# Interface mutations in a minibinder against a Phascolarctobacterium UPF0102 protein

Target, UPF0102 protein HMPREF9443_01567: MSTPSRSSLGKYGEDFACRYLQNMGYKLLARNFRCHRYGEIDLIVEKSGCISFIEVKTRASTRFGRPIEAVTPAKQRKIHRCAEYYLQCRGLLEQPPVLSFDVVEIIIESTAAISIRHWPHCF

Starting minibinder, 88 residues: MKKLEEANKLIRSFLEAMASEEGSFSAPVKEVLLKSQIQEIKRESGAKVDLERGIIYYSKKQHSKVFGIAMVNLVKNGLMKAENPELQ

Structure prediction before any mutation:
């Protein structure tokens, strides 16, 4: 019996995170928003006038309780550039709303227990 | 609790299906999902359901969507940990 790969878990994690945020009252604005050379943003959501740019991190069982890895400075720069592009596409650069850069963490334990945690304003 | 164990069994079945080479799967969900939640899975994913027996039949293609909807409903039913440090 094989265990799921990290890339397979990533796809399922993104769908779970999207639905989780919508259940918490967020409106989905975009999913997998591509920014040419800068990559893509996993989820873009809105609540109460704040646009949140979401990085979804899905991890299968970590040895020895490893903490979630921070978004690297290089990845943060790419996400920020993608967010700027998104705002430009929406005509929001001149009157930008409140912005948030968030992580949603999904951890699947070896026992199959799952937890989900939303870290707003994480970077 | 017994429902929490059933939820973990469901999660395990999704993980096994995720790694499987099979093209179709079934998941008994009667103990952990409401009938309305099972109907939501059918409507949103296209999966077939046996509502009376509480069984979802889904393809590999449907798997990600079925998983996501099921997991959110486990949170709503109190059968999964969900934390938001800023809003709790």
């Amino acid at each position: 019996m094989s265990t799921p790969s990290r890339s397979s878990l990533g796809k399922y994690g993104e769908d779970f995170a999207c639905r989780y945020l919508q259940n918490m009252g967020y409106k989905l604005l975009a999913r997998n928003f591509r920014c040419h050379r800068y990559g893509e943003i996993d989820l873009i959501v809105e609540k109460s006038g704040c646009i949140s740019f979401i990085e979804v991190k899905t991890r299968a069982s970590t040895r020895f309780g490893r903490p979630i890895e921070a978004v690297t400075p290089a990845k943060q720069r790419k996400i920020h550039r993608c967010a700027e592009y998104y705002l430009q596409c929406r005509g929001l650069l001149e009157q930008p709303p409140v912005l948030s850069f968030d992580v949603v963490e999904i951890i699947i334990e070896s026992t199959a227990a799952i937890s989900i945690r939303h870290w707003p304003h994480c970077f | 609790m017994k429902k929490l164990e059933e939820a973990n069994k469901l999660i395990r079945s999704f993980l096994e299906a995720m790694a499987s080479e099979e093209g179709s799967f079934s998941a008994p969900v009667k103990e952990v999902l409401l009938k309305s939640q099972i109907q939501e899975i059918k409507r949103e994913s296209g999966a077939k359901v046996d509502l009376e027996r509480g069984i979802i039949y889904y393809s590999k293609k449907q798997h990600s969507k079925v998983f996501g909807i099921a997991m959110v409903n486990l949170v709503k039913n109190g059968l999964m940990k969900a934390e938001n440090p800023e809003l709790q």

The site comprised a target helix bearing Tyr12, Asp15, Phe16, Arg19, Tyr20 and Asn23, a strand from Ala112 to Trp119, and nearby loops. The binder laid its third helix against the target helix, its first helix near the target's N-terminus and the start of the strand, and its C-terminal loop along that strand.

All structures and effects on binding were computed rather than measured, and are at best plausible estimates. Each round modified the baseline, meaning the best design so far. Residues below belong to the binder unless assigned to the target.

## Round 1

For the serine 64 to tyrosine variant, predicted binding improved. Ser64, in the third helix, had rested against target Tyr12, whereas the larger ring also reached target Lys11 and Asp15, plausibly covering more of the helix face. The variant became the baseline.

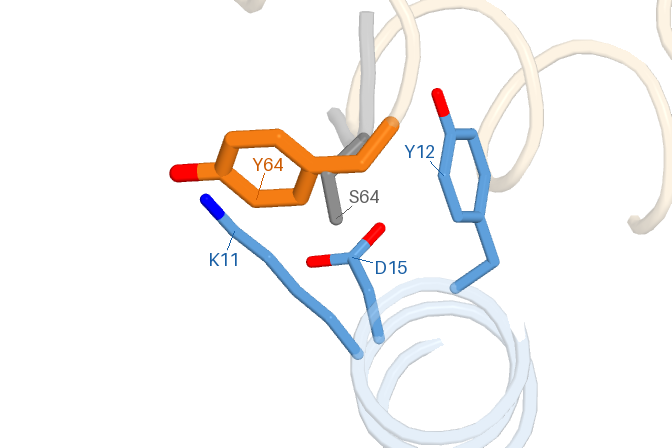
Serine 64 (gray) to tyrosine (orange), with target Lys11, Tyr12 and Asp15 (blue). Throughout, dashed lines are the polar contacts of just the one model drawn; the text counts only contacts that most of the models share.

## Round 2

Following mutation of glycine 68 to proline, the design was predicted to bind far less tightly. Gly68, in the third helix, had only grazed target Asp15, Phe16 and Arg19. The variant could not be placed reliably, so contacts offered no explanation. Proline constrains the backbone and may have fitted poorly within this particular sequence.

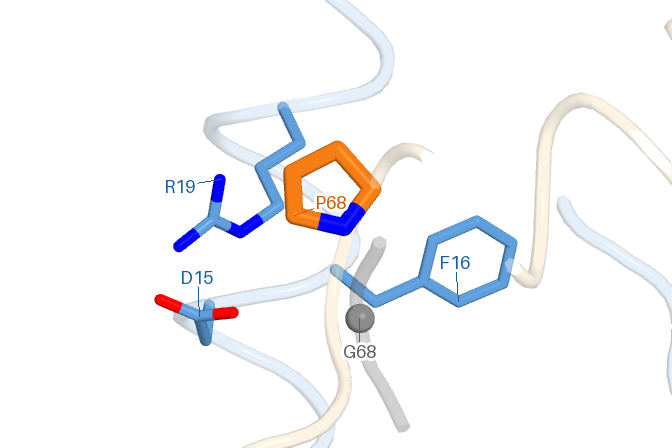
Glycine 68 to proline, overlaid on the baseline pose, with target Asp15, Phe16 and Arg19.

## Round 3

Computed affinity after mutating glycine 68 to threonine and methionine 80 to isoleucine stood about level with the baseline. Thr68 settled against target Asp15 and Arg19, while Ile80, in the C-terminal loop, kept target Ile114 but lost target Phe16. Gains and losses may have cancelled, and the pair was not kept.

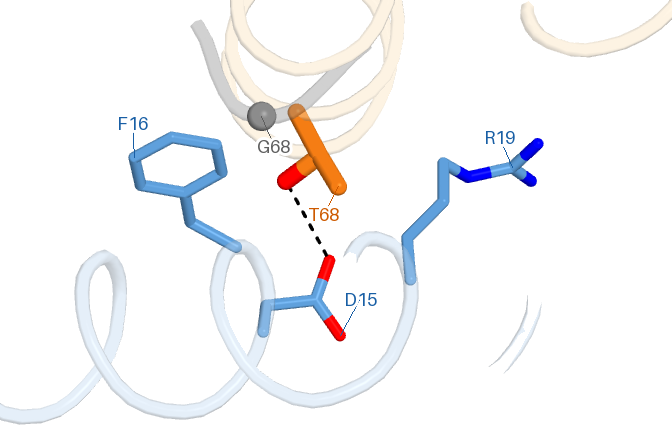
Glycine 68 to threonine, with target Asp15, Phe16 and Arg19.

## Round 4

Of the baseline and the histidine 63 to phenylalanine variant, neither was clearly the better predicted binder. Phenylalanine preserved this third-helix position's packing against target Tyr12 but gave up the hydrogen bond to it, suggesting that the bond was dispensable. The baseline was retained.

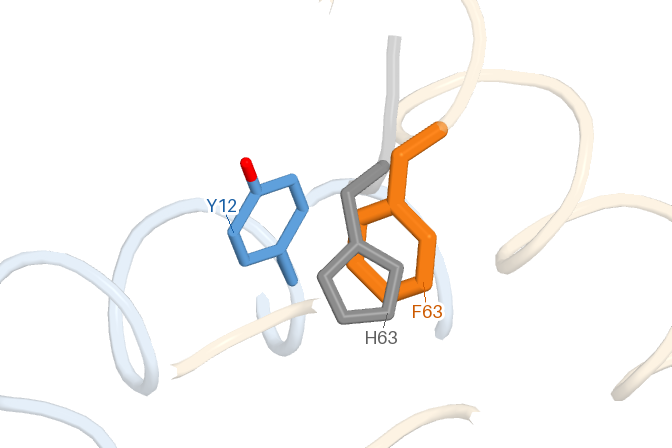
Histidine 63 to phenylalanine, with target Tyr12.

## Round 5

For the variant combining lysine 65 to alanine and isoleucine 69 to lysine, predicted binding deteriorated sharply. No dependable complex emerged. In the baseline's third helix, Lys65 had lightly touched target Asp15 and Arg19, and Ile69 had lain against that arginine. Removing a positive charge near the aspartate, or adding one beside the arginine, could each have been unfavorable.

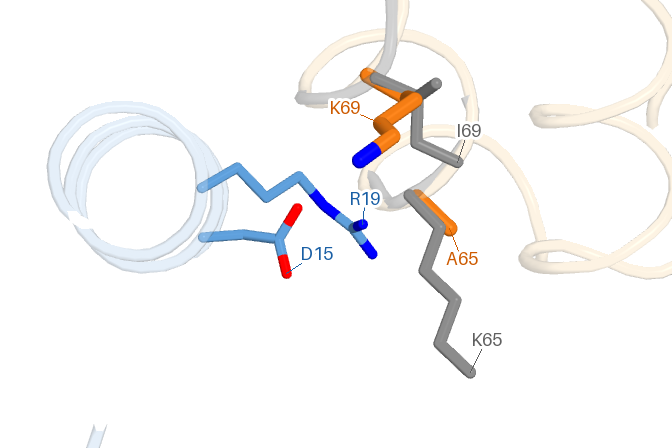
Lysine 65 to alanine and isoleucine 69 to lysine, overlaid on the baseline pose, with target Asp15 and Arg19.

## Round 6

Following mutation of histidine 63 to leucine and lysine 65 to glutamate, the design was expected to bind much more weakly. Its position on the target was uncertain. His63 had engaged target Tyr12, and Lys65 had sat near target Asp15, which might repel a glutamate, although this round could not separate the mutations.

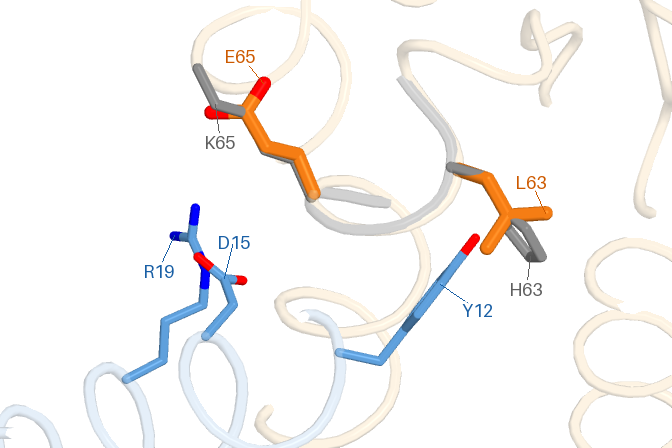
Histidine 63 to leucine and lysine 65 to glutamate, overlaid on the baseline pose, with target Tyr12, Asp15 and Arg19.

## Round 7

Modelled affinity after mutating methionine 80 to isoleucine and asparagine 84 to threonine stood above that of the baseline. Asn84 had only brushed target His118 and Pro120, whereas threonine packed against the proline, perhaps through its methyl group. Ile80 kept target Ile114 and left target Phe16, which Val75 now contacted. Neither mutation was tested alone, and both were carried forward.

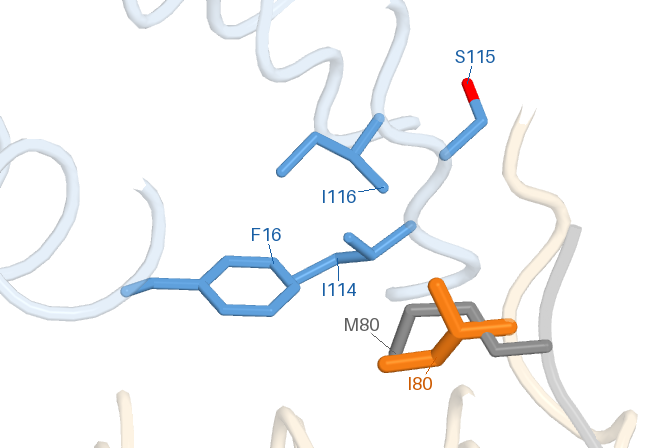
Methionine 80 to isoleucine, with target Phe16, Ile114, Ser115 and Ile116.

## Round 8

Of the baseline and the histidine 63 to leucine variant, the better predicted binder was the variant, which was adopted. Leucine lost the hydrogen bond to target Tyr12 but still lay against it, and Ala19 gained contact with target Thr3 and Pro4. An aliphatic side chain apparently suited this aromatic surface. The result also implicated Glu65 in round 6, although the baseline had since changed.

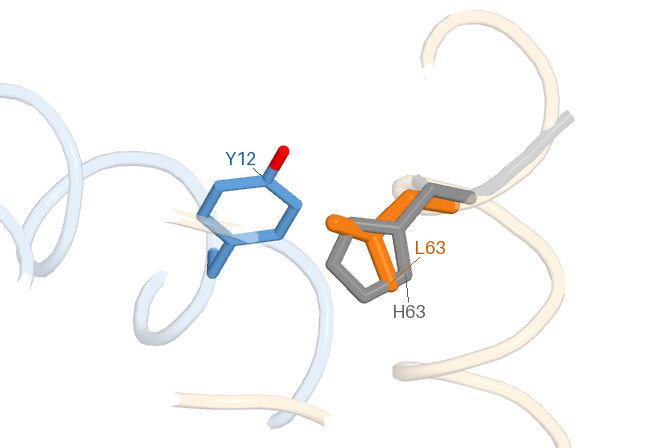
Histidine 63 to leucine, with target Tyr12.

## Round 9

For the tyrosine 64 to serine variant, predicted binding remained essentially unchanged. Serine gave up packing with target Lys11 and Asp15 and a hydrogen bond the tyrosine now made to target Arg31. It kept target Tyr12 and hydrogen-bonded to target Asp15, possibly in compensation. Tyr64 stayed, though its ring seemed unnecessary in this background.

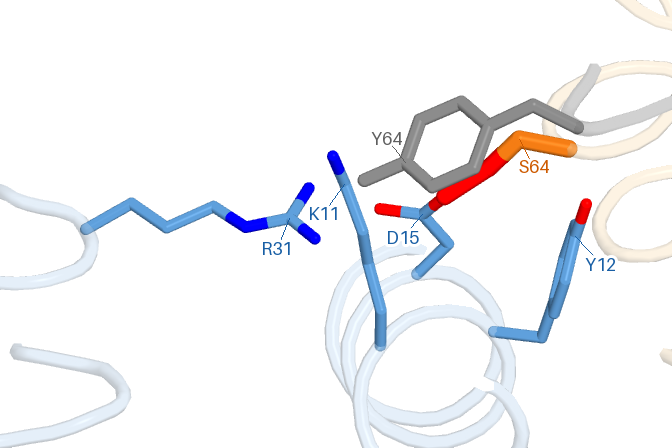
Tyrosine 64 to serine, with target Lys11, Tyr12, Asp15 and Arg31.

## Round 10

Following mutation of arginine 12 to phenylalanine, the design was expected to bind about as tightly as the baseline. This first-helix position still met target Ala112 but lost its hydrogen bond to the backbone of target Thr111, which presumably contributed little. Arg12 was retained.

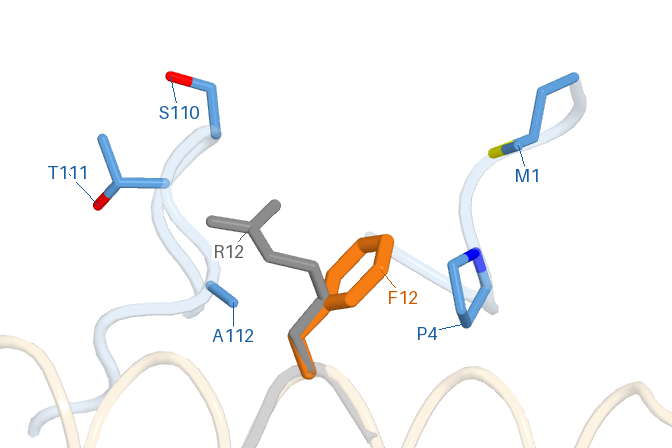
Arginine 12 to phenylalanine, with target Met1, Thr111 and Ala112.

## Round 11

Computed affinity after mutating valine 75 to isoleucine was comparable to that of the baseline. Both side chains reached from the third helix to target Phe16 and Tyr20, so the extra carbon found no new partner. Val75 was kept.

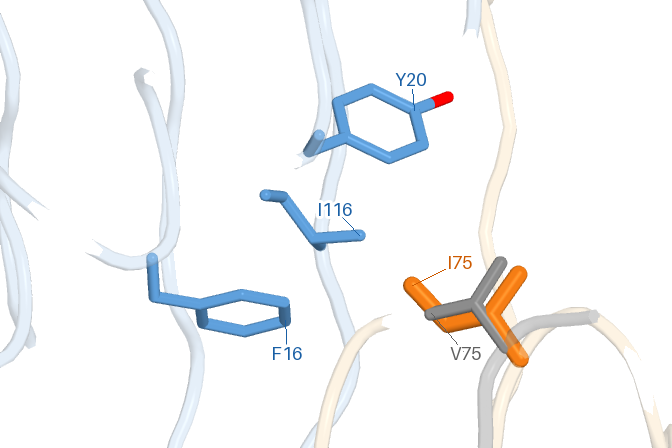
Valine 75 to isoleucine, with target Phe16, Tyr20 and Ile116.

## Round 12

Between the baseline and the variant combining tyrosine 64 to glutamine and glycine 68 to proline, the better predicted binder was the variant. Gln64 retained only target Tyr12, while Pro68 pressed against target Asp15 and Arg19, which glycine had scarcely reached. Glu40 and Glu44, in the second helix, gained salt bridges to target Arg19.

The same proline had been strongly disfavored in round 2. Removing the bulky tyrosine one turn away may have let it fit, but positions 63, 80 and 84 had also changed. Both mutations entered the baseline.

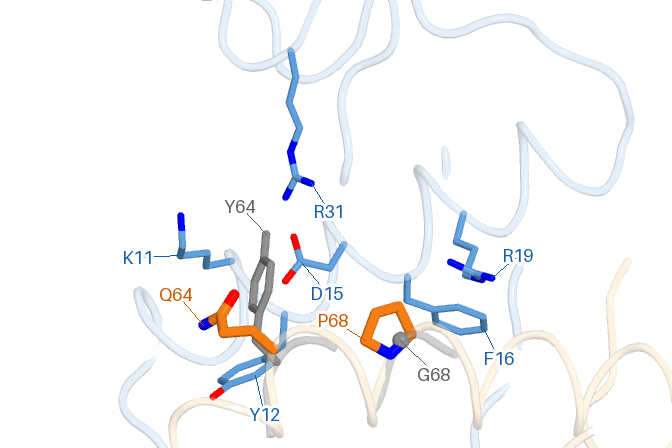
Tyrosine 64 to glutamine and glycine 68 to proline, with target Tyr12, Asp15 and Arg19.

## Round 13

For the leucine 87 to valine variant, modelled binding changed little. Leu87 had rested on target Trp119 and Cys122, which the shorter valine only skimmed, suggesting that packing at the tip of the loop mattered little. The mutation was not kept.

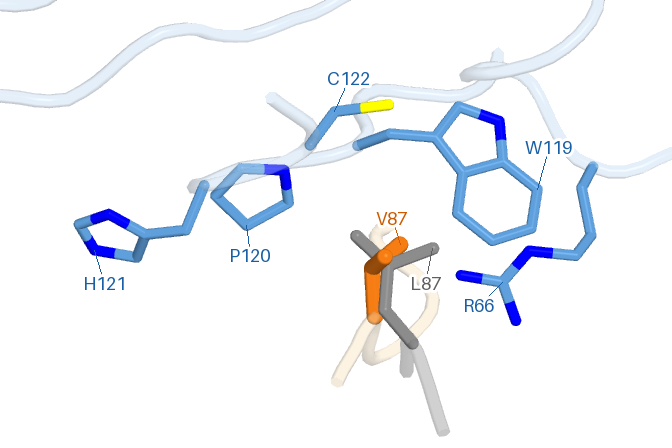
Leucine 87 to valine, with target Trp119, Pro120, His121 and Cys122.

## Round 14

Following mutation of asparagine 8 to glutamine and arginine 12 to glutamine, the design was predicted to bind about as well as the baseline. Gln8 preserved contact with target Ala113, while Gln12 lost the bond to target Thr111 and most contact with target Ala112. These first-helix positions appeared tolerant, and the baseline stood.

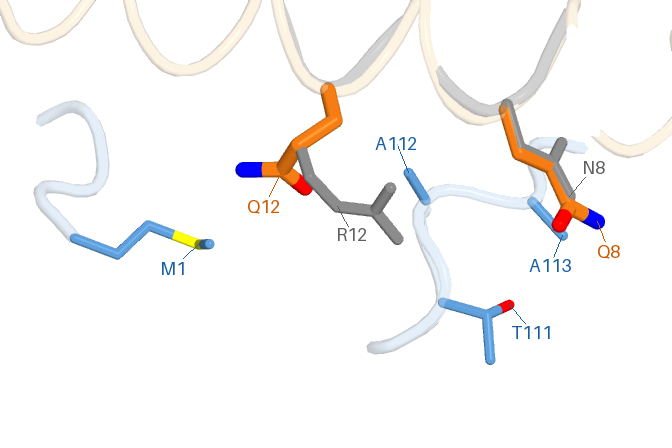
Asparagine 8 and arginine 12 to glutamine, with target Thr111, Ala112 and Ala113.

## Round 15

Predicted affinity after mutating alanine 82 to phenylalanine fell below that of the baseline. The ring kept target Tyr20 and added target Ile116, so contacts alone did not explain the decline. Its bulk may have strained the neighboring backbone pairing between the loop and the target strand. Ala82 was retained.

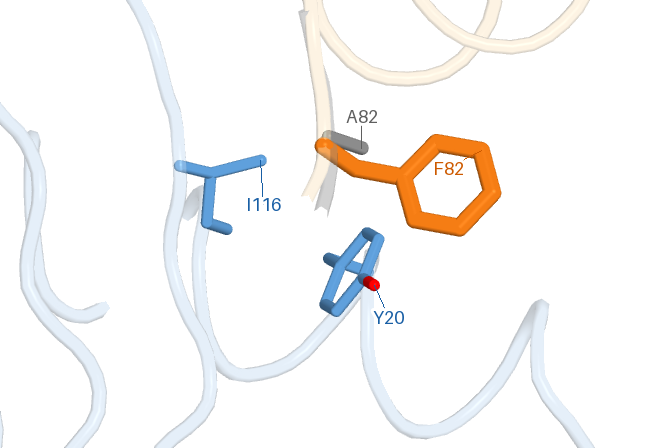
Alanine 82 to phenylalanine, with target Tyr20 and Ile116.

## Round 16

Of the baseline and the variant combining lysine 76 to glutamine and glutamate 86 to lysine, neither was predicted to bind appreciably better. Gln76, in the third helix, preserved the hydrogen bond to target Asn23, and loop position 86 stayed at the fringe of target Trp119 with either charge. Neither mutation was adopted.

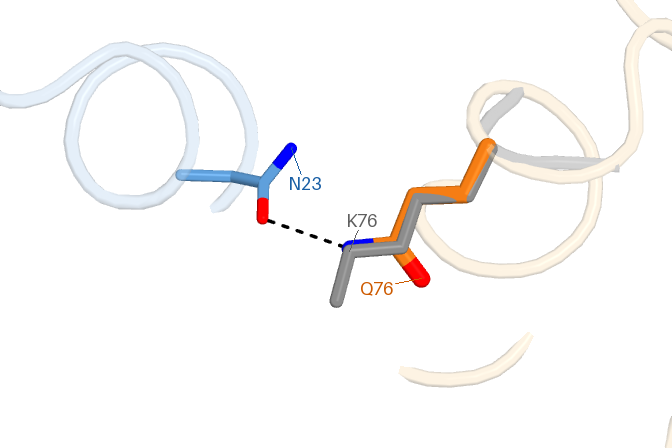
Lysine 76 to glutamine, with target Asn23.

## Round 17

For the variant combining phenylalanine 67 to histidine and proline 68 to aspartate, computed binding deteriorated greatly. Yet His67 added a hydrogen bond to target Tyr12, and Asp68 formed a salt bridge with target Arg19 while losing target Asp15. Repulsion from that aspartate, or the cost of burying polar groups in the third helix, may have outweighed the new bonds. The pair was discarded.

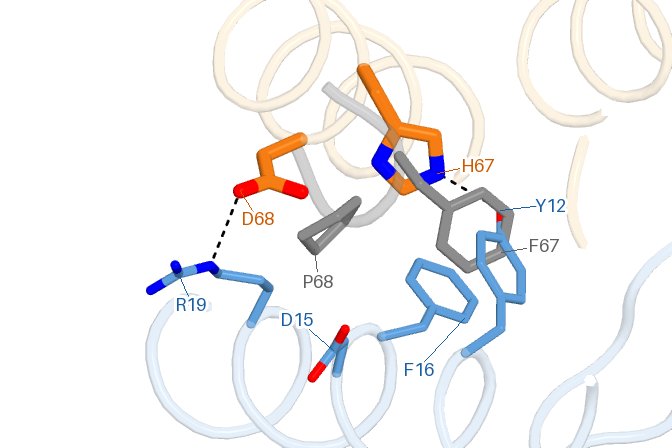
Phenylalanine 67 to histidine and proline 68 to aspartate, with target Tyr12, Asp15, Phe16 and Arg19.

## Round 18

Following mutation of phenylalanine 67 to tryptophan, the design was expected to bind roughly as tightly as the baseline. The indole kept target Tyr12, hydrogen-bonded to its backbone and extended to target Phe16 and Ile114. The site apparently accommodated a larger aromatic without rewarding it, and Phe67 stayed.

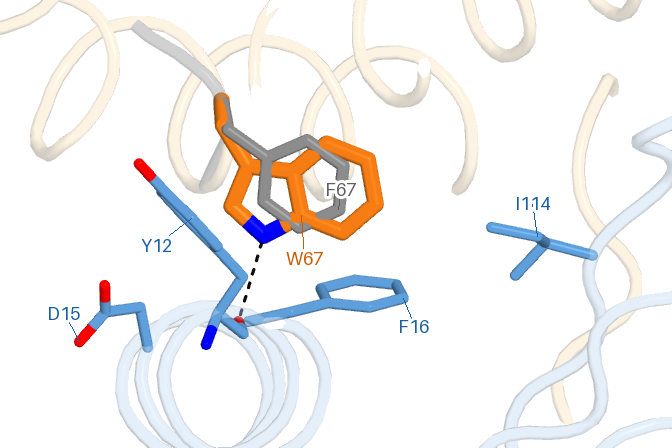
Phenylalanine 67 to tryptophan, with target Tyr12, Phe16 and Ile114.

## Round 19

Modelled affinity after mutating glutamate 16 to serine and glutamate 40 to aspartate stood about level with the baseline. Ser16, in the first helix, lost a marginal contact with target Ser2, and the shorter Asp40 lost the salt bridge to target Arg19. That bridge seemed expendable, perhaps because Glu44 remained. Neither mutation was kept.

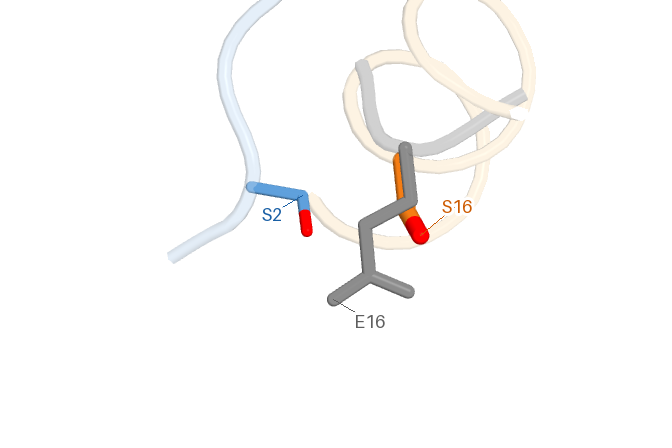
Glutamate 16 to serine, with target Ser2.

## The best design and what the target favors

The best design was that of round 12: MKKLEEANKLIRSFLEAMASEEGSFSAPVKEVLLKSQIQEIKRESGAKVDLERGIIYYSKKQLQKVFPIAMVNLVKNGLIKAETPELQ

It differed from the start by Leu63, Gln64, Pro68, Ile80 and Thr84, and was predicted to bind far better, with a confidently modelled interface.

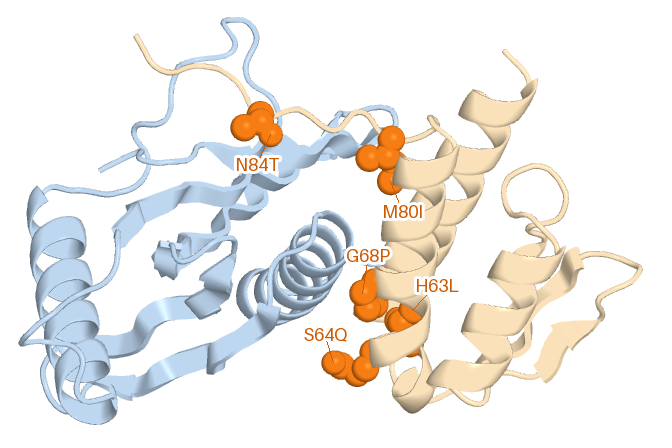
The final complex, with the target pale blue, the binder pale orange and side chains differing from the start as orange spheres.

The predictions favored a largely nonpolar helix face against target Tyr12, Phe16 and Tyr20, with leucine at 63, phenylalanine or tryptophan at 67, and valine or isoleucine at 75, alongside the unvaried Met71 and Val72. Beside target Asp15 and Arg19, they favored keeping Lys65 and Ile69, and favored Pro68 only in the later background containing Gln64. Along the target strand, the preferred loop made backbone hydrogen bonds through Lys81 and Glu83, kept a small residue at 82, and combined Ile80 with Thr84. Ile11, Met18 and Ala19 supplied further packing but were not varied, while positions 8, 12, 16, 40, 76, 86 and 87 tolerated the substitutions tried.

The predictions disfavored a bulky ring at 82, proline at 68 in the early Tyr64 background, the double mutations that removed Lys65, and the polar pair His67 and Asp68. Additional contacts or hydrogen bonds did not by themselves ensure tighter predicted binding.